# Substitutions in a nanobody against a Falseniella ignava UPF0342 protein

Target, UPF0342 protein HMPREF9707_00361: MSDTNIYDTANQLEREIRESSQYNALKEAFERIQANETSKKLFEEFSELNVKLQSQQVSGQEMEEADLEKIQALTEQVGLDELISDLILKEQQMSYLINDLNRVITQPLSDLYHK

Starting nanobody (VHH): QVQLQESGGGLVQAGGSLRLTCALSERVSSNYYLGWFRQPPGKEREFVASLIWSFGLIHYTDSVKGRFTISRDNAENTLYLQMNSLKTEDTAVYYCAARDSALFKILGAEFYWGQGTQVTVSS

The predicted pose of the binder on its target:
């Protein structure tokens, strides 16, 4: 503690995040999906189509009707898939942890600008 | 940018009920994480409940399961928290929150927070 520089502290935080229940639950959820071919394929199709549609929306390109029907069907299937639904919930908890840590880290800047 | 405003807090006796309302200033996509957090006196803000409409996913912290219900009204652009069988330990400032719909994008996600509404549960 008395010999701490800011980057040693940041590296310690990174290690503690890797040991957190939120991180490990998220990691296990990813591993379970990768080990199940049905869930893995669904996750990949959903992710790829979402990236495609988001890119088209940002660039103003017209989306194909077939893709819109497909993403609706995939979204429903994702919600029914126990492994992918578990991943989504674990990602949410990890997101909260990261947001909370960011608030702590940036509090000194908030103190200067926001009071 | 979306603004959030809570209402419905107040003083209630243990065993009672309250319904919190969070008005969103604009429609957010169905993929947004919407949720309720609370900050008990002298403690850190803690997660209570969340809803992701497009996936049909709802999650509650263990201490409120079976007593609290989160719900959304898209037509009214409103998030609700129905709080039943209230206990003194539920006393807190309750915040509604919305997170950007960027799935699997934890860093850089924008969180929007309300100002909070006080809930006080007396014995």
């Amino acid at each position: 503690m008395s010999d701490t520089n800011i980057y040693d502290t940041a590296n310690q935080l990174e290690r503690e995040i890797r040991e957190s229940s939120q991180y490990n639950a998220l990691k296990e959820a990813f591993e379970r999906i990768q080990a199940n071919e049905t869930s893995k394929k669904l996750f990949e199709e959903f992710s790829e189509l979402n990236v495609k549609l988001q890119s088209q929306q940002v660039s103003g390109q017209e989306m194909e009707e077939a893709d819109l029907e497909k993403i609706q069907a995939l979204t429903e299937q994702v919600g029914l898939d126990e492994l992918i639904s578990d991943l989504i919930l674990k990602e949410q908890q990890m997101s909260y942890l990261i947001n909370d840590l960011n608030r702590v880290i940036t509090q000194p800047l908030s103190d200067l600008y926001h009071k | 940018q979306v603004q959030l405003q809570e209402s419905g807090g107040g003083l209630v006796q243990a065993g009672g009920s309250l319904r919190l309302t969070c008005a969103l200033s604009e429609r957010v996509s169905s993929n947004y994480y919407l949720g309720w957090f609370r900050q008990p006196p002298g403690k850190e803000r803690e997660f209570v409940a969340s809803l992701i409409w497009s996936f049909g996913l709802i999650h509650y912290t263990d201490s409120v399961k079976g007593r609290f219900t989160i719900s959304r009204d898209n037509a009214e652009n409103t998030l609700y928290l129905q709080m039943n069988s209230l206990k003194t330990e539920d006393t807190a400032v309750y915040y509604c929150a919305a997170r950007d719909s960027a799935l699997f994008k934890i860093l850089g996600a924008e969180f929007y927070w309300g100002q909070g509404t006080q809930v006080t549960v007396s014995s």

The site is helical. It combines hydrophobic target residues, including F43, F46, V78, I88 and L89, with polar ones such as E91, Q92 and S95, and the aromatic Y96. Numbering runs sequentially along each chain, without an antibody scheme.

All structures and binding changes here are computed from predicted interfaces, not measured. Each variant is built on, and compared with, the template, meaning the best design so far. The starting nanobody has no reliable placement on the target.

## Y33N

The Y33N variant is scored as inconsequential for predicted binding. In CDR1, N33 hydrogen-bonds to target Q92 and Y96, but these contacts bring no clear advantage, and the starting design remains the template.

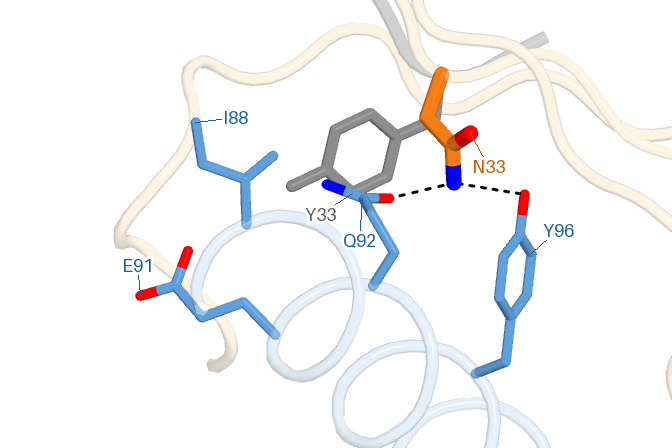
Y33N, with the old side chain gray, the new one orange, and target I88, E91, Q92 and Y96 blue. Only one of the repeated predictions is pictured each time, with dashes for its possible hydrogen bonds; the discussion ignores those that don't recur across predictions.

## F55L

The F55L variant shows better predicted binding. The nanobody takes a defined position, with CDR2's L55 against target T75, V78 and I88, a largely nonpolar patch that plausibly suits leucine. This becomes the template.

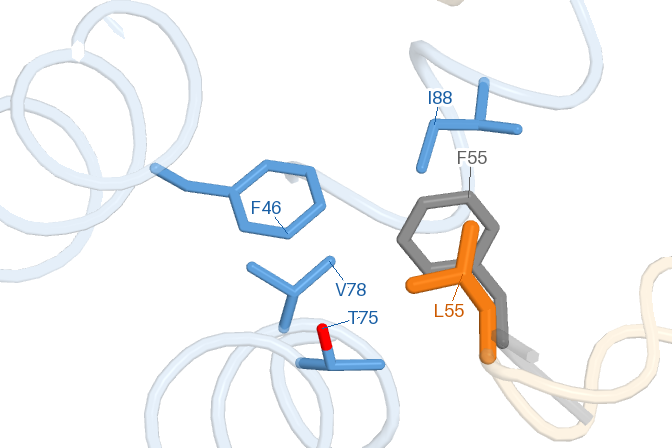
F55L beside target F46, T75, V78 and I88.

## V28I, Y33F, D100E, F104G

If these four substitutions are introduced, binding is expected to weaken. The placement becomes uncertain, and none is kept. In the template, CDR3's F104 lies against target F43, F46, L87, I88 and E91, packing that glycine cannot supply, though its share of the loss is not isolated.

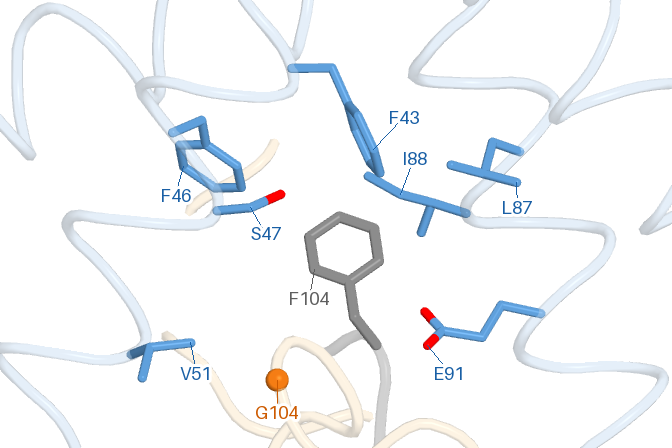
F104G laid onto the template's pose, near target F43, F46, L87, I88 and E91.

## Y33W

The computed verdict on Y33W is detrimental. Binder Y33 rests against target Q92, whereas tryptophan leaves the complex poorly defined. The larger ring may fit badly, but no contacts confirm this. Y33 stays.

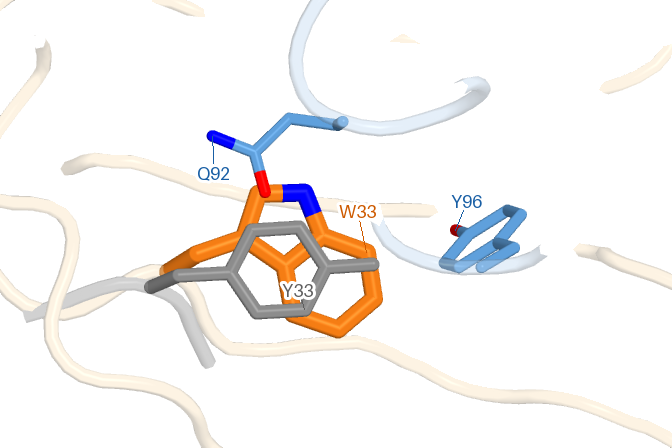
Y33W with target Q92 and Y96.

## F111A

The F111A variant shows far poorer predicted binding. CDR3's F111 covers target S95 and N99; with alanine, no dependable pose emerges. The ring probably helps anchor the loop, and it is retained.

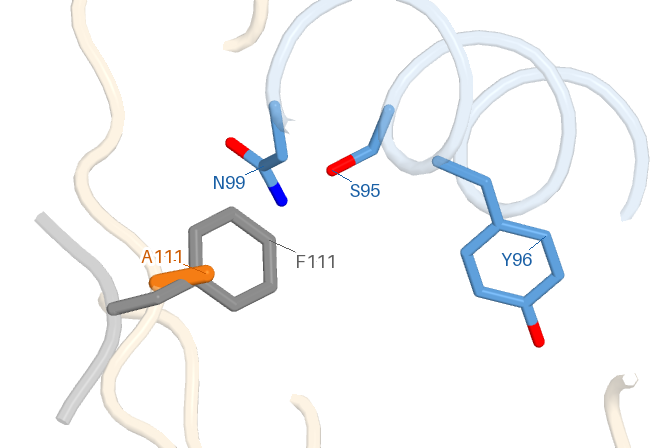
F111A near target S95, Y96 and N99.

## Y33F

If Y33F is introduced alone, predicted binding weakens. Removing just the hydroxyl unsettles the pose, which Y33's packing against target Q92 does not explain. This substitution may also have contributed to the earlier combination's loss. The template is unchanged.

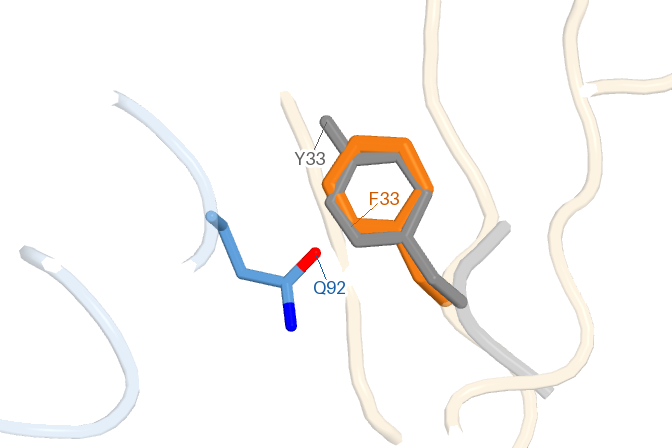
Y33F beside target Q92.

## F111W

For F111W, the computed verdict is beneficial. W111 keeps the packing against target S95 and N99, reaches Y96 and hydrogen-bonds to S95. The indole's broader face and NH donor plausibly outweigh a lost contact between binder F104 and target L87. W111 enters the template.

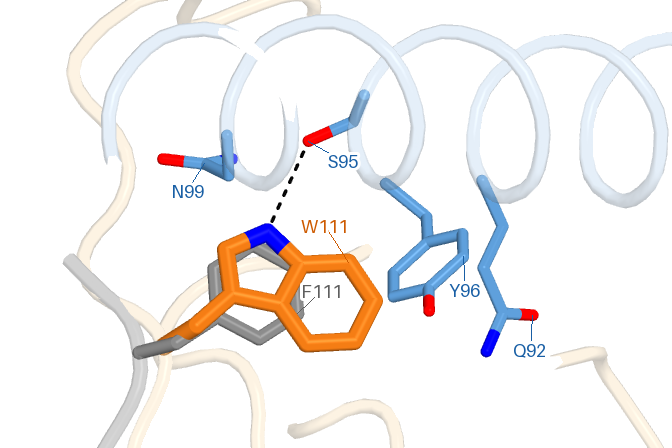
F111W with target Q92, S95, Y96 and N99.

## L55E, L103E, K105L, W111F

This variant shows much poorer predicted binding. It cannot be placed reliably and is dropped. Glutamates replace leucines that touch target T75 and V78 (position 55) and F46 (position 103), where burying charge is probably costly. W111F also undoes the preceding gain, so the blame cannot be apportioned.

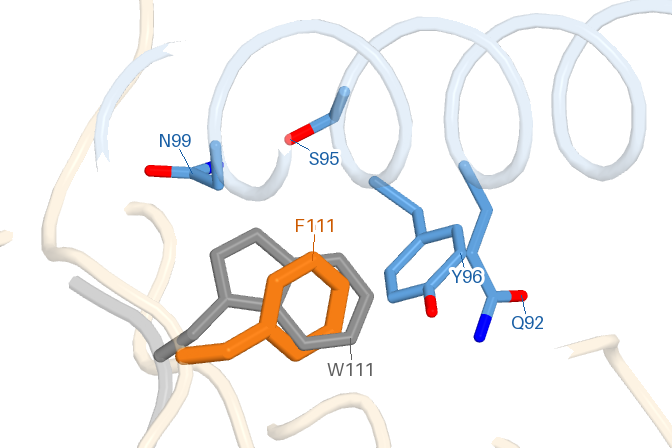
W111F laid onto the template's pose, near target Q92, S95, Y96 and N99.

## K105I, W111T

With K105I and W111T introduced, binding is expected to weaken sharply. No clear pose remains, and neither is kept. Binder K105 bonds to target E91 through its backbone, which isoleucine could in principle preserve, making the missing indole the likelier cause.

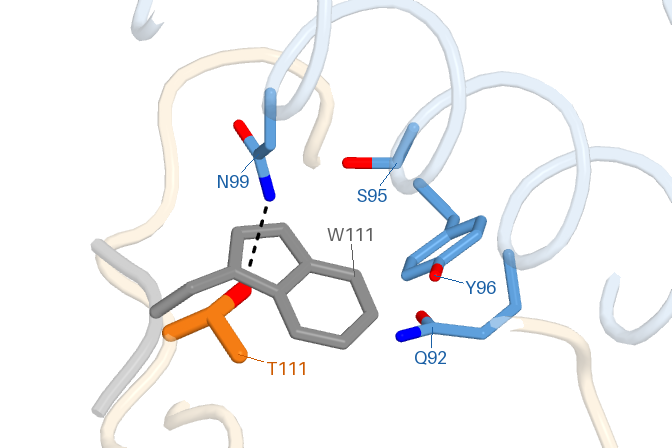
W111T beside target Q92, S95, Y96 and N99.

## L57I

L57I is scored as inconsequential for modelled binding. This CDR2 side chain keeps target S85 and trades I88 for G79. Binder H59 gains a hydrogen bond to target S85, and binder R99 meets target S95, without evident net benefit. The template keeps L57.

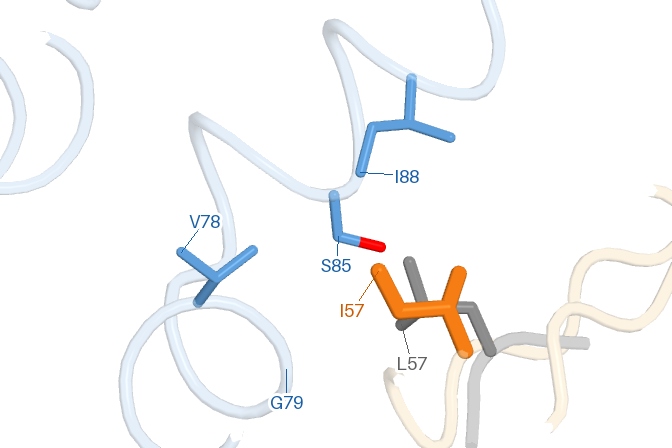
L57I with target V78, G79, S85 and I88.

## W111T

The W111T variant shows far poorer predicted binding. Threonine is presumably too small to span target S95, Y96 and N99, and the placement dissolves, as with alanine. This substitution alone could account for the K105I/W111T result. W111 stays.

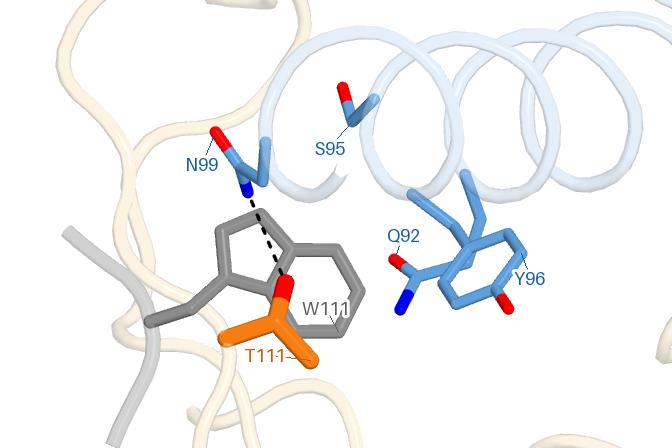
W111T near target Q92, S95, Y96 and N99.

## S54N, R99M, L103I, I106F

If this set is introduced, predicted binding drops steeply. In the template, L103 presses on target F46, while S54, R99 and I106 only graze the target. Altered branching at 103 or added bulk at 106 might disturb CDR3, but without a trustworthy pose the cause stays open. None is carried forward.

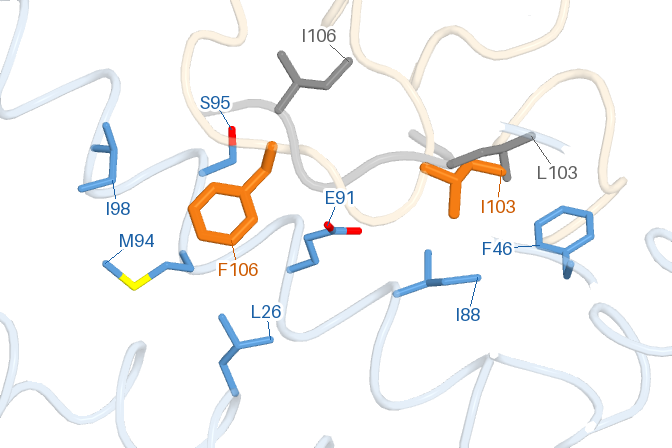
I106F and L103I with target F46, I88, E91, M94, S95 and I98.

## S50T, K105N

The computed verdict on S50T with K105N is detrimental. CDR2's T50 gains a hydrogen bond to target Q92, and other contacts appear. However, backbone hydrogen bonds disappear between binder 105 and target E91, and between binder R45 and target Y96. These losses may outweigh the gains, and the template stands.

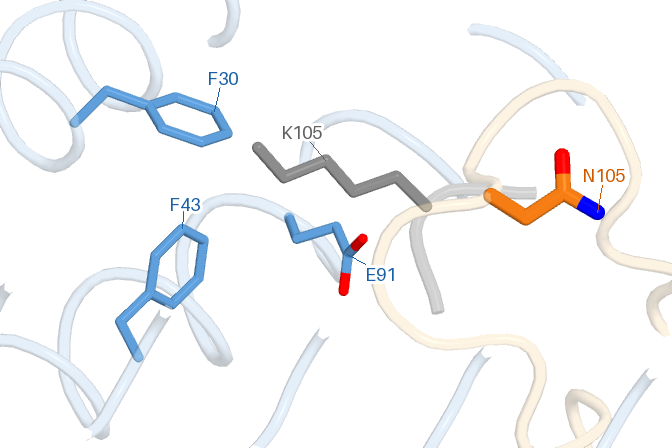
K105N beside target F30, F43 and E91.

## L55Y, S101Y, L103F

This variant shows better predicted binding. Y55 adds target F46 and I88 to its contacts with T75 and V78. In CDR3, Y101 replaces a serine lacking steady contacts, lies against target I88 and Q92, and hydrogen-bonds to E91. F103 extends from target F46 to F43 and S47. Binder I106 also gains a backbone hydrogen bond to target S95.

The rings probably cover the hydrophobic surface more fully, although none can be credited separately. All three join the template.

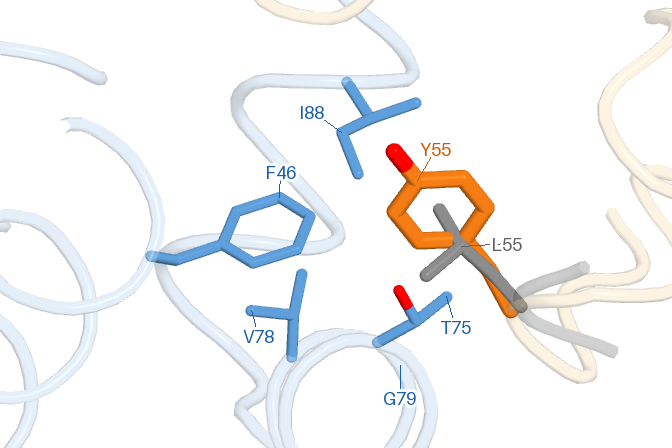
L55Y with target F46, T75, V78, G79 and I88.

## W53E, L57I, F104N, L107V

When these four are introduced, binding is predicted to improve. Position 53 makes no lasting contact either way, and I57 retains target G79, S85 and I88. N104 only brushes target F43 and S47, where F104 packed, while V107 settles against target I98. Binder I106 now packs against target M94 and S95, and binder H59 hydrogen-bonds to target S85.

L57I alone made little difference on an earlier template, so better seating of CDR3 is a plausible, unproven explanation. All four are kept.

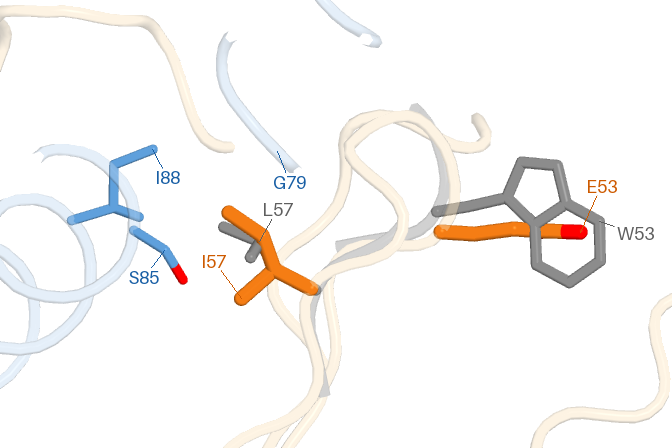
L57I and W53E, with target G79, S85 and I88.

## V28I, A109S

V28I with A109S is scored as inconsequential for predicted binding. Neither position, in CDR1 and CDR3 respectively, engages the target steadily before or after, which likely explains the indifference. The template is unchanged.

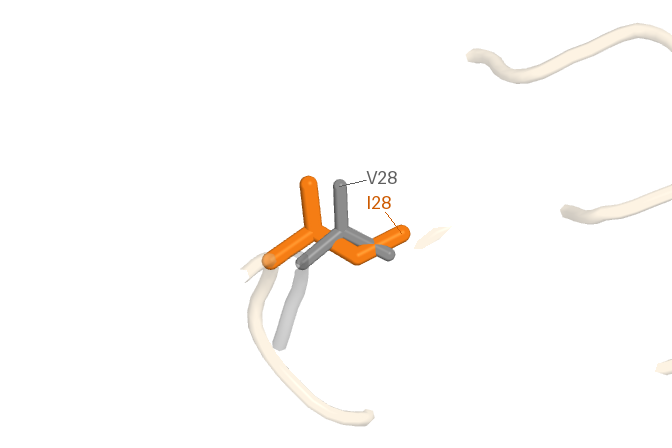
V28I, with no target residue close enough to draw.

## I57S, V107I

The I57S/V107I variant shows far poorer modelled binding. It has no settled pose and is discarded. Serine removes most of the nonpolar side chain facing target G79, S85 and I88, while I107 might crowd target I98. Either could contribute.

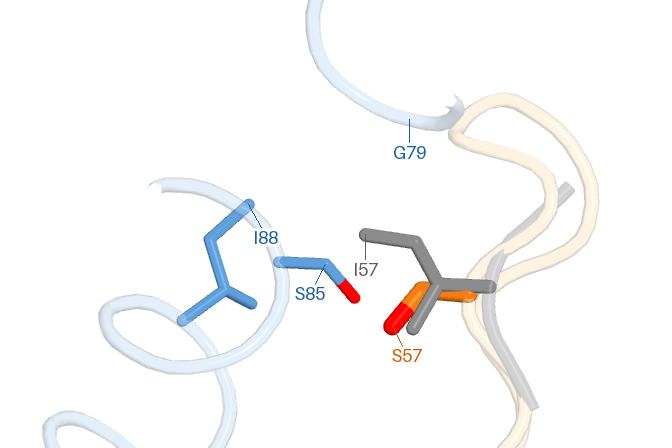
I57S laid onto the template's pose, near target G79, S85 and I88.

## Y33F, S50M

If Y33F and S50M are introduced together, binding is expected to improve. F33 still rests on target Q92, and M50 reaches target L89 and Q92, where serine had no stable contact. Binder R45 loses a hydrogen bond to target Y96. Because Y33F alone was unfavorable earlier, methionine's packing may drive the gain, but the template has also changed since then. Both are kept.

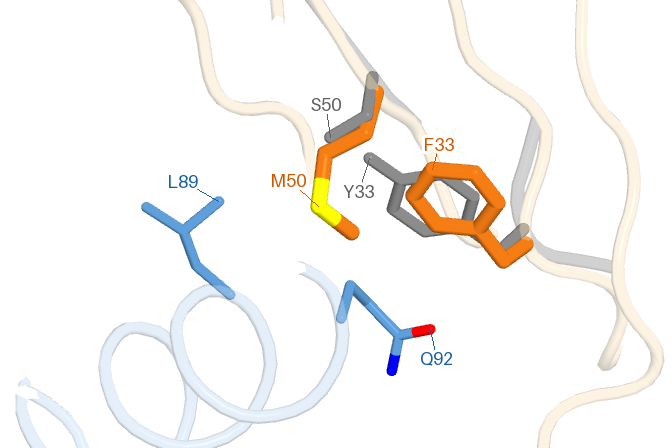
Y33F and S50M beside target L89 and Q92.

## The resulting design

The Y33F/S50M variant is the overall best, with a confidently modelled interface and far better predicted binding than the start. It carries Y33F, S50M, W53E, F55Y, L57I, S101Y, L103F, F104N, L107V and F111W.

Final sequence: QVQLQESGGGLVQAGGSLRLTCALSERVSSNYFLGWFRQPPGKEREFVAMLIESYGIIHYTDSVKGRFTISRDNAENTLYLQMNSLKTEDTAVYYCAARDYAFNKIVGAEWYWGQGTQVTVSS

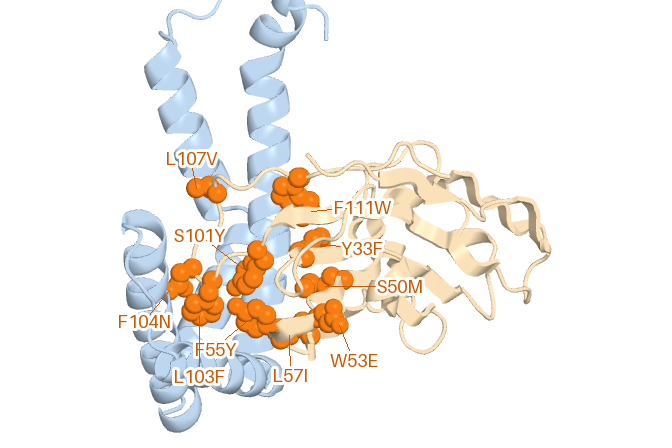
The whole final complex, target pale blue and binder pale orange, with side chains that differ from the start as orange spheres.

## What this target wants from a binder

The predictions most clearly favor a large aromatic at binder position 111, over target S95, Y96 and N99, with tryptophan ahead of phenylalanine. As a group, binder Y55, Y101 and F103 suit the hydrophobic patch around target F43, F46, V78 and I88. Leucine or isoleucine serves at binder 57, and M50 is favored alongside F33.

Hydrogen bonds supplement this packing: binder H59 to target S85, R99 to target Q92 and S95, Y101 to target E91, and N104 to target S47. The nanobody's framework also participates, with F37, R45 and W113 around target Y96, and F47 against target L89.

The predictions disfavor small residues at binder 111 and tryptophan at 33, where phenylalanine depends on context. Combined substitutions also suggest avoiding glutamate at 55 and 103, serine at 57, and changes that trade away backbone hydrogen bonds.